Client: The target is a nuclear transport factor 2 family protein from Alphaproteobacteria. Its site mixes arginines, lysines and a glutamate with nonpolar side chains, so a binder has to cover greasy surface without stranding charges away from water.

The target sequence is: MKKLLTLFLWLVLSAQALPARQVPSEQQAAILAPVNAIFAALETGDATALLRHVYPDGWVTAPGRGADGAVRKQSWAQFAARMKPETAFEERIFDPVVHVDQDVAVVWARFTVVAGGKLVNCGYDHFDLVREQKAWKVMNLTFSSNMKACEAP

The starting design, a helical minibinder of 85 residues, is: MSDEDKLVKELMKFKKKIVKEKGKEAGDAIKAALVMVVNFADDKEEWISAFRELKDDDEFLNAFGPEHAKDVAEFFEYVADKLEE

Modelled complex:
């Protein structure tokens, strides 16, 4: 019966929809390594350490943080030039989602920022990463902010 | 001296005084409030504008502890004045 075979194939094709492929743990760790190194550099205000893990001409972008709610955007080089140990802060991410194809990766993760022992920002980080010469580096960070509605993890 | 160096200098001077007078938690509140402003403002003129606006914003100031709100407001007035010199 051609109609029964057609319905069966449709159900089989729907049932064979591939699940989202998980990134192997070793590859995930390699992609997250520069992200974690950036957080370590932020925590000590170490601009030289930060710049080892980013493209200096890549972007740090915060929608709604510019004048009149515009997009605020600065290069990693500009960001690093402003870093001081005395204004260092602790950033942590939680439950990161990593996607990768060849030499391109993204990381999507909830974050918190702590300064002076106080929770001062939270939101989501979106990291763009590139692998070049077998090393992953961050090209872009785009992030949201929820300074008034943060909950401690 | 860069604008960032001057900001840090004035933070350390004010924080040293406030920690001596009111303890570590007051100093921590000052640092937290400053870090929030400098992470969201790009230059000296934006910093000064934020400090002048936020020193009168009770909702913002109370986020660092209601007991520290006056200290944060005083610091923002102080550092804005210093940056304008």
């Amino acid at each position: 019966m051609k109609k029964l075979l057609t319905l069966f194939l449709w159900l089989v094709l729907s049932a064979q929809a591939l699940p989202a492929r998980q990134v192997p743990s070793e590859q995930q760790a390699a992609i997250l390594a520069p992200v974690n190194a950036i957080f370590a550099a932020l925590e000590t205000g170490d601009a030289t350490a930060l710049l080892r893990h980013v493209y200096p001409d890549g972007w740090v972008t915060a929608p709604g943080r510019g004048a009149d709610g515009a997009v605020r955007k600065q290069s990693w080089a500009q960001f690093a030039a402003r870093m001081k140990p005395e204004t260092a802060f602790e950033e942590r991410i939680f439950d990161p989602v990593v996607h990768v194809d060849q030499d391109v990766a993204v990381v999507w993760a909830r974050f918190t920022v702590v300064a002076g022992g106080k929770l001062v920002n939270c939101g989501y980080d979106h990291f763009d990463l590139v692998r070049e010469q077998k090393a992953w580096k961050v090209m872009n960070l785009t992030f949201s902010s929820n300074m008034k509605a943060c909950e401690a993890p | 001296m860069s604008d960032e160096d001057k900001l840090v200098k004035e933070l350390m001077k004010f924080k040293k005084k406030i920690v001596k007078e009111k303890g570590k938690e007051a100093g921590d509140a000052i640092k937290a409030a400053l870090v929030m402003v400098v992470n969201f403002a790009d230059d000296k003129e934006e910093w000064i504008s934020a400090f002048r606006e936020l020193k009168d914003d009770d909702e913002f100031l109370n986020a660092f502890g209601p007991e520290h709100a006056k200290d944060v407001a005083e610091f923002f007035e102080y550092v804005a004045d210093k940056l304008e010199e």

Consultant: We can compare each variant with the parent sequence, meaning the best design up to that point. All the structures and binding effects we discuss are computed, and none is measured.

Client: The first trial is p.Asp28Tyr in binder helix 2, where the aspartate rests against target Gly116. What happens to binding?

Consultant: It is predicted to go down. Tyrosine still meets Gly116, so the contacts don't explain the loss.

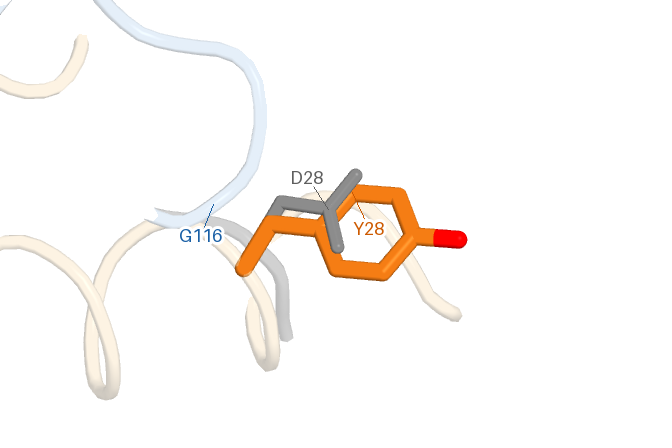
The p.Asp28Tyr edit beside target Gly116, with the old side chain in gray, the new one in orange and the target in blue. The close-ups each come from a single predicted structure, whose polar contacts are dashed; a bond that most other predictions lack is treated as absent in the text.

Client: Binder Met36, also in helix 2, lies against target Val120 and Met147. Would p.Met36Val be preferred over the parent sequence?

Consultant: No, neither is predicted to bind better. Valine reaches both partners, which suggests that a shorter nonpolar side chain can do methionine's job. The edit is not kept.

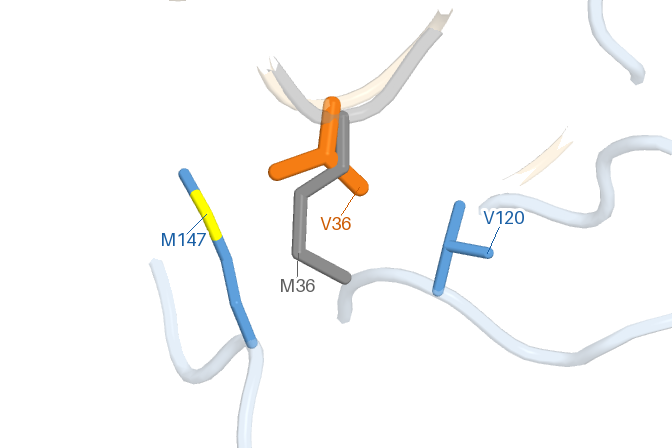
The p.Met36Val edit with target Val120 and Met147.

Client: In binder helix 1, Val8 sits against target Lys84 and Glu86. Predict the consequence of p.Val8His for target engagement.

Consultant: Weaker engagement is expected. The variant cannot be placed reliably on the target, so its contacts are unknown. A larger, more polar ring may fit poorly against this loop.

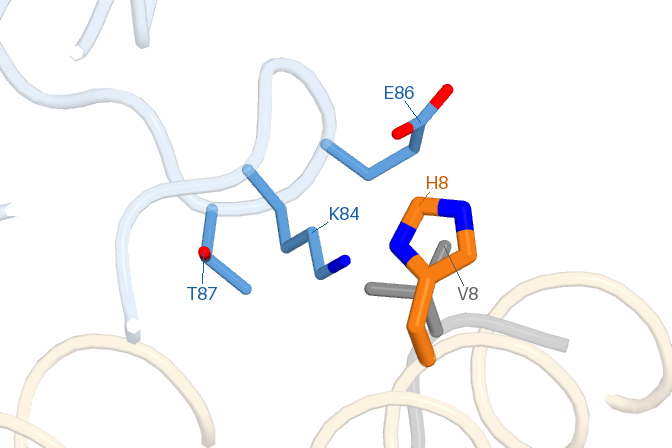
The p.Val8His edit with target Lys84, Glu86 and Thr87.

Client: Back at binder Met36, with its contacts to target Val120 and Met147, what happens to binding with p.Met36Tyr?

Consultant: Predicted binding goes up, and this becomes the parent sequence. Tyrosine keeps Val120 and lets go of Met147. Elsewhere, binder Phe40 meets target Asn121 and binder Phe64 gains a backbone hydrogen bond with target Lys118, while binder Glu59 loses its packing and salt bridge with target Lys148. The ring may seat the binder a little differently, with the benefit spread across the interface.

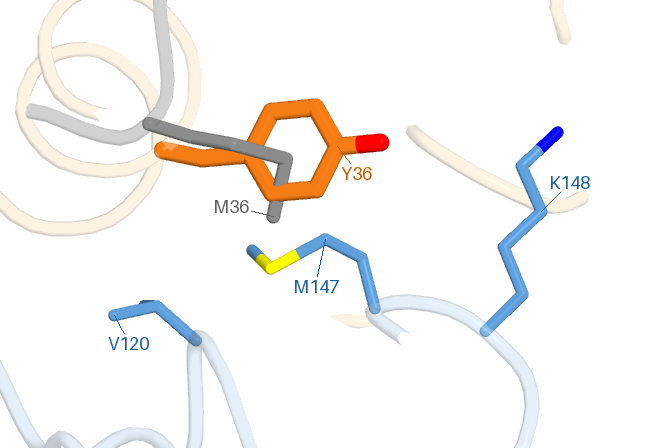
The p.Met36Tyr edit with target Val120, Met147 and Lys148.

Client: Asp5 in binder helix 1 forms a salt bridge with target Lys84. Would p.Asp5Lys be preferred?

Consultant: No, the parent sequence is predicted to bind far better. The new lysine only grazes Lys84. The likely cause is that an attractive pair has become two positive charges, which repel.

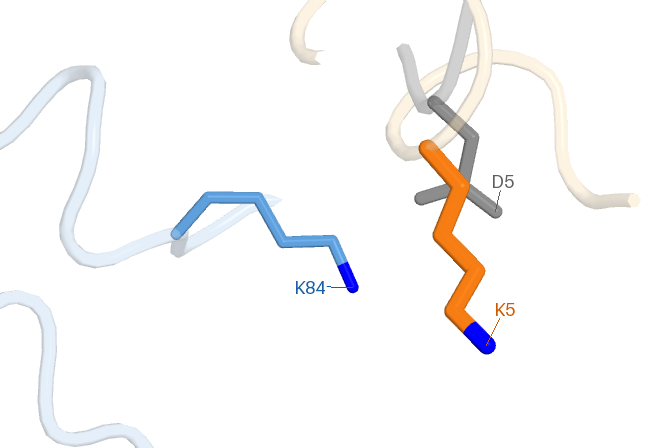
The p.Asp5Lys edit with target Lys84.

Client: Phe40, at the end of binder helix 2, contacts target Arg65, Asn121 and Ser145. What do you predict for p.Phe40Arg?

Consultant: Much stronger engagement is predicted, and the edit is carried forward. Arginine still lies against Arg65 and Asn121, and it hydrogen bonds to target Asn121 and the backbone of target Val120, with a further backbone hydrogen bond to target Arg72. Binder Glu53 gains a salt bridge with Arg65, while binder Phe64 loses its hydrogen bond to target Lys118. Arginine's long stem probably preserves packing while its tip satisfies polar groups that a phenyl ring cannot.

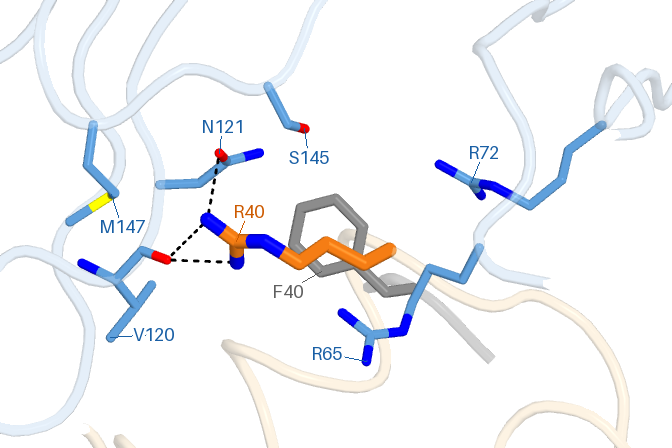
The p.Phe40Arg edit with target Arg65, Arg72, Val120, Asn121 and Ser145.

Client: Met12 in binder helix 1 leans on target Glu86. What happens to binding in the p.Met12Arg variant?

Consultant: It is predicted to stay put, so methionine remains. Arginine keeps the contact and adds a salt bridge with Glu86, but binder Asn39 loses its backbone hydrogen bond to target Arg72, and binder Glu53 its bridge to target Arg65. These changes may cancel, and salt bridges exposed to water often add little.

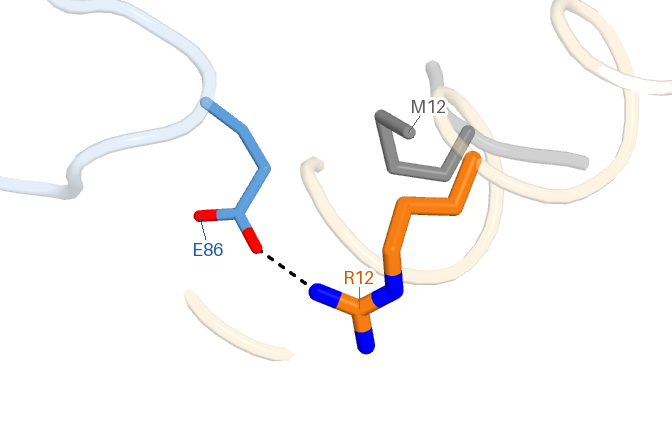
The p.Met12Arg edit with target Glu86.

Client: Binder Arg40 touches target Arg65 and hydrogen bonds with target Arg72, Val120 and Asn121. Would p.Arg40Ser be preferred?

Consultant: No, the parent sequence has better modelled binding. Serine hydrogen bonds to Arg65 but gives up arginine's other partners, and the bridge from binder Glu53 goes too. Polarity alone seems insufficient here without the length to reach Val120 and Asn121.

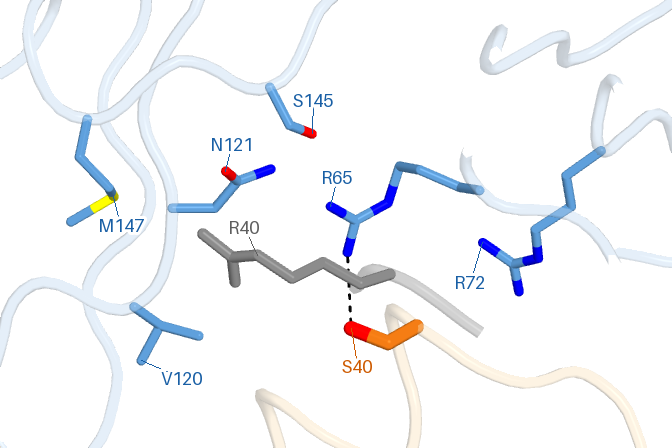
The p.Arg40Ser edit with target Arg65, Arg72, Val120 and Asn121.

Client: Predict the consequence of p.Asp28Thr, at the binder aspartate that rests on target Gly116.

Consultant: Much weaker engagement is expected. Threonine keeps that contact, but binder Glu53 parts from target Arg65, and binder Phe64 from target Lys118. Tyrosine and threonine both remove a negative charge, which may matter near a site rich in positive ones. Threonine's branching close to the backbone could also strain the helix.

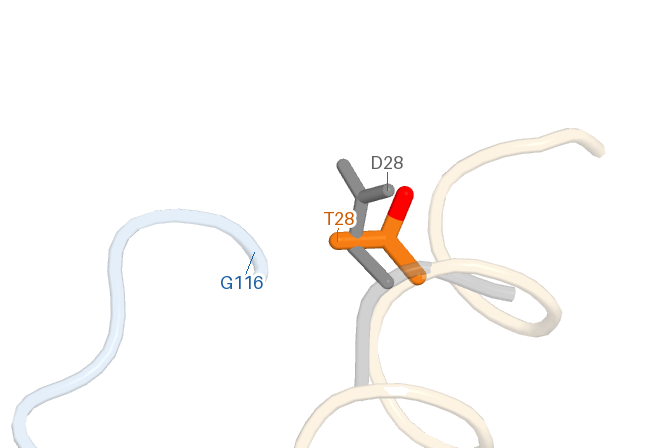
The p.Asp28Thr edit with target Gly116.

Client: Ala32 in binder helix 2 touches target Lys118. What happens to binding with p.Ala32Trp?

Consultant: It is predicted to fall sharply. No dependable bound arrangement emerges, so I can only infer that the bulky indole finds too little room between the helix and the target.

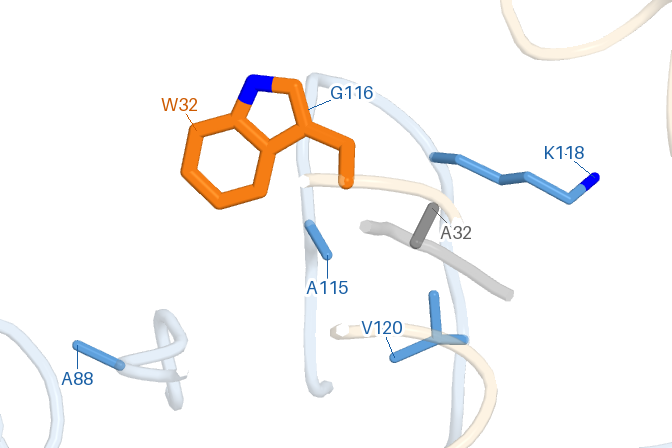
The p.Ala32Trp edit with target Ala88, Ala115, Gly116, Lys118 and Val120.

Client: Glu46 in binder helix 3 just brushes target Arg65 and Arg72. Would p.Glu46Gln be preferred over the parent sequence?

Consultant: No, the parent sequence is predicted to bind better. Glutamine makes only glancing contact with target Arg65 and Ala67. Binder Asn39 picks up target Phe89, but binder Arg40 loses its backbone hydrogen bond to Arg72, and binder Glu53 its bridge to Arg65. Since glutamine is similar in size, the glutamate's charge probably helps by attracting the arginines from a distance.

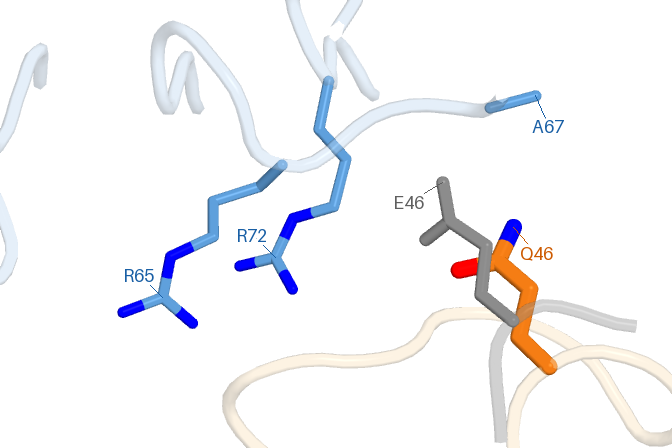
The p.Glu46Gln edit with target Arg65, Ala67 and Arg72.

Client: Leu54, in the same binder helix, has only marginal contact with target Arg65. What is the consequence of p.Leu54Pro?

Consultant: Far weaker predicted engagement. Proline makes no lasting contact, and binder Glu53 and Phe64 lose target Arg65 and Lys118, respectively. Proline lacks the backbone hydrogen that a helix needs, so it probably distorts the fold that positions those residues.

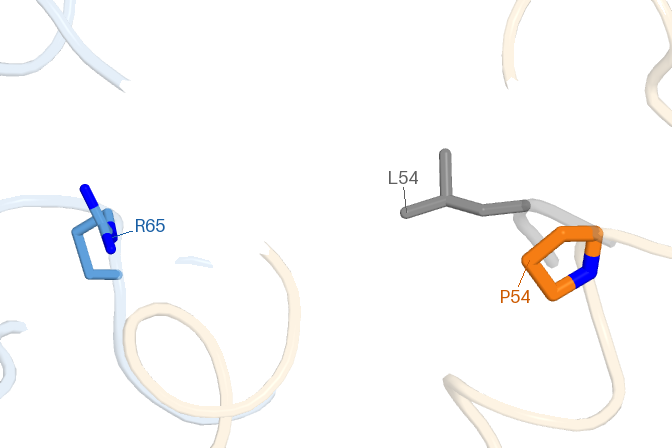
The p.Leu54Pro edit with target Arg65.

Client: Lys31 in binder helix 2 hydrogen bonds to the backbone of target Ala88. What happens to binding with p.Lys31Gly?

Consultant: Computed binding drops steeply. Glycine has no stable hold on the target. Binder Ala32 gains target Ala115 and binder Glu46 bridges to target Arg72, but binder Asp28, Asn39 and Glu53 lose their respective links to target Gly116, Arg72 and Arg65. The missing hydrogen bond could matter, or flexible glycine could loosen the helix; this trial alone cannot separate the two.

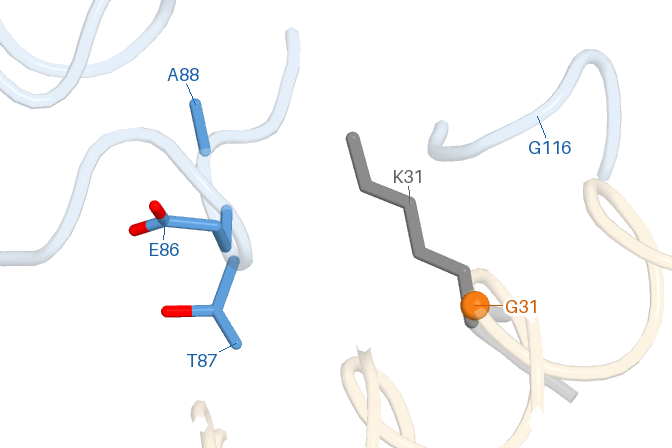
The p.Lys31Gly edit with target Glu86, Thr87, Ala88 and Gly116.

Client: Glu4 in binder helix 1 lies along target Arg82 and forms a salt bridge with it. Would p.Glu4Leu be preferred?

Consultant: No, predicted binding is about equal, and the parent sequence stands. Leucine rests against target Arg82 and Lys84. Binder Asn39 and Ala41 gain backbone hydrogen bonds to target Arg65 and Arg82, respectively, and Asn39 meets target Phe89, while binder Glu53 loses its bridge. The new contacts may make up for the lost charge pairs.

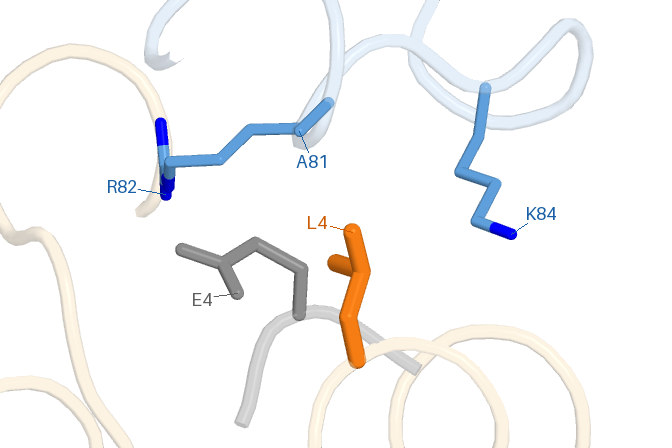
The p.Glu4Leu edit with target Ala81, Arg82 and Lys84.

Client: Return to binder Lys31 and its hydrogen bond to the backbone of target Ala88. Predict the consequence of p.Lys31Leu.

Consultant: No real change in engagement is expected, so lysine stays. Leucine only skims target Glu86, Thr87 and Gly116. Binder Asp42 gains a salt bridge with target Arg82 as binder Glu53 loses its own. The bond to Ala88 therefore looks dispensable. Lysine and leucine both favor helices, which points to flexibility as glycine's problem.

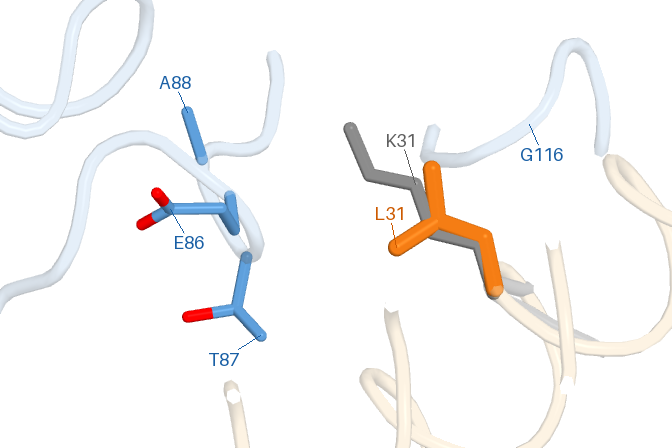
The p.Lys31Leu edit with target Glu86, Thr87, Ala88 and Gly116.

Client: What happens to binding with p.Ala32Ile, where the binder's alanine meets target Lys118?

Consultant: It is predicted to go down a long way, although isoleucine touches target Ala115 and Gly116 as well as Lys118. Nearby contacts rearrange: binder Asp28 leaves Gly116, binder Leu34 meets target Thr87, binder Asn39 switches its backbone bond from target Arg72 to Arg65, and binder Arg40 trades Arg65 for target Met147. Together with tryptophan, this suggests that bulk here pushes helix 2 out of position.

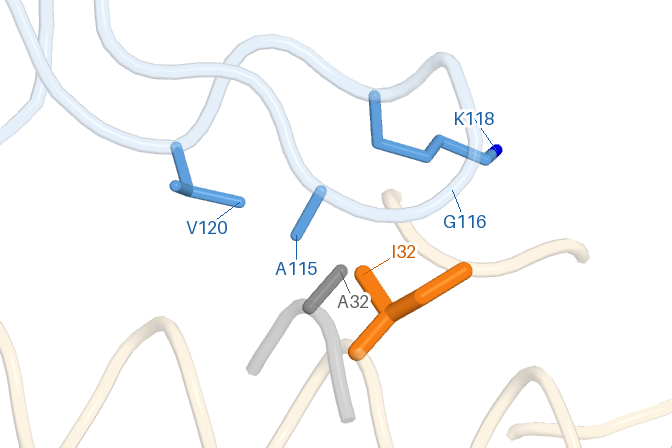
The p.Ala32Ile edit with target Ala115, Gly116, Lys118 and Val120.

Client: Val38 in binder helix 2 has no consistent contact with the target. Would p.Val38Leu be preferred?

Consultant: Yes, it is predicted to bind better, and it becomes the parent sequence. Leucine reaches target Thr87, and binder Asn39 gains a hydrogen bond to target Asn121. The longer side chain probably closes a gap, and leucine also suits a helix better than valine does.

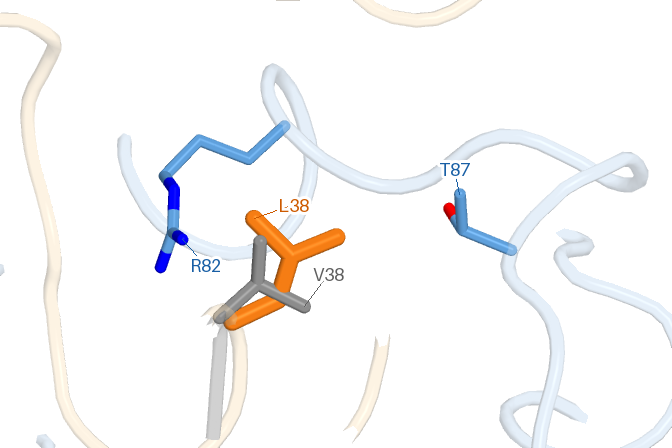
The p.Val38Leu edit with target Arg82 and Thr87.

Client: Next door, binder Asn39 touches target Asn121 and hydrogen bonds to it. What do you predict for p.Asn39Arg?

Consultant: Essentially unchanged engagement is predicted, and the edit is not kept. Arginine lies against target Phe89, Val113 and Asn121 and makes a backbone hydrogen bond to target Arg72, but the hydrogen bond to Asn121 is gone. Broader packing may simply offset that loss.

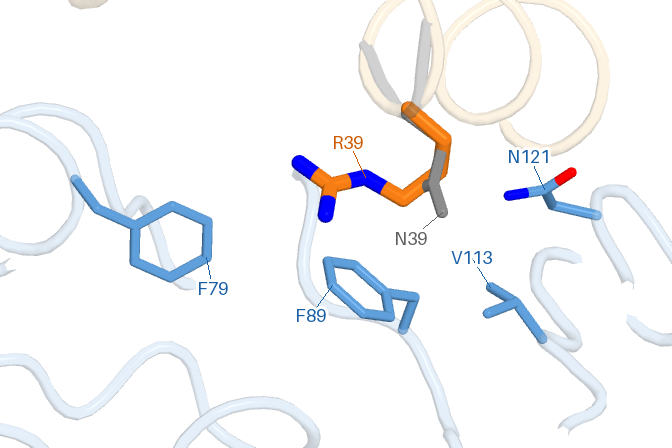
The p.Asn39Arg edit with target Phe79, Phe89, Val113 and Asn121.

Client: Lys9 in binder helix 1 has no regular partner on the target. What happens to binding with p.Lys9Glu?

Consultant: It is expected to stay put, and the parent sequence is retained. Glutamate finds no partner either, which is probably why reversing this charge matters so little.

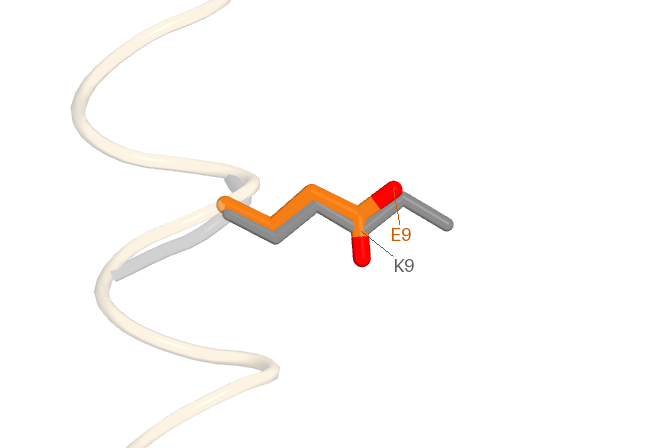
The p.Lys9Glu edit, with no target residue near enough to be drawn.

Client: Which design comes out best overall?

Consultant: The one combining p.Met36Tyr, p.Val38Leu and p.Phe40Arg, all in helix 2. It is predicted to bind far better than the start, and its interface is modelled with confidence.

Its sequence is: MSDEDKLVKELMKFKKKIVKEKGKEAGDAIKAALVYVLNRADDKEEWISAFRELKDDDEFLNAFGPEHAKDVAEFFEYVADKLEE

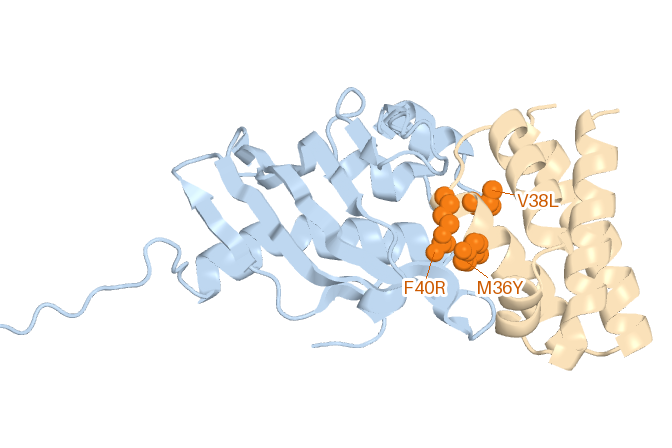
The whole final complex, with the target in pale blue, the binder in pale orange and the side chains that differ from the start as orange spheres.

Client: So what does this target want from a binder?

Consultant: The predictions favor an interface built on helix 2. At binder position 40 they favor arginine, long enough to hydrogen bond with target Asn121 and the backbone of target Val120. They prefer tyrosine at 36 against Val120, leucine at 38 against target Thr87, a small alanine at 32 and aspartate at 28. Position 31 accepts either lysine or leucine, both good helix formers. Binder Val35 covers target Thr87, Phe89, Ala115 and Val120, though no trial tests it.

Around that helix, the predictions favor acidic residues near the target's positive charges, particularly binder Asp5 by target Lys84 and binder Glu46 near target Arg65 and Arg72. Binder Asp42 and Glu53 also form salt bridges in the final model, but their value is untested. Valine is preferred to histidine at binder position 8, while positions 4, 9, 12 and 39 tolerate the replacements tried.

The changes to avoid, on these predictions, are bulk at binder position 32, a positive charge at 5, loss of the acid at 28 or 46, a short side chain at 40, and helix breakers such as glycine at 31 or proline at 54, even where the residue they replace hardly meets the target.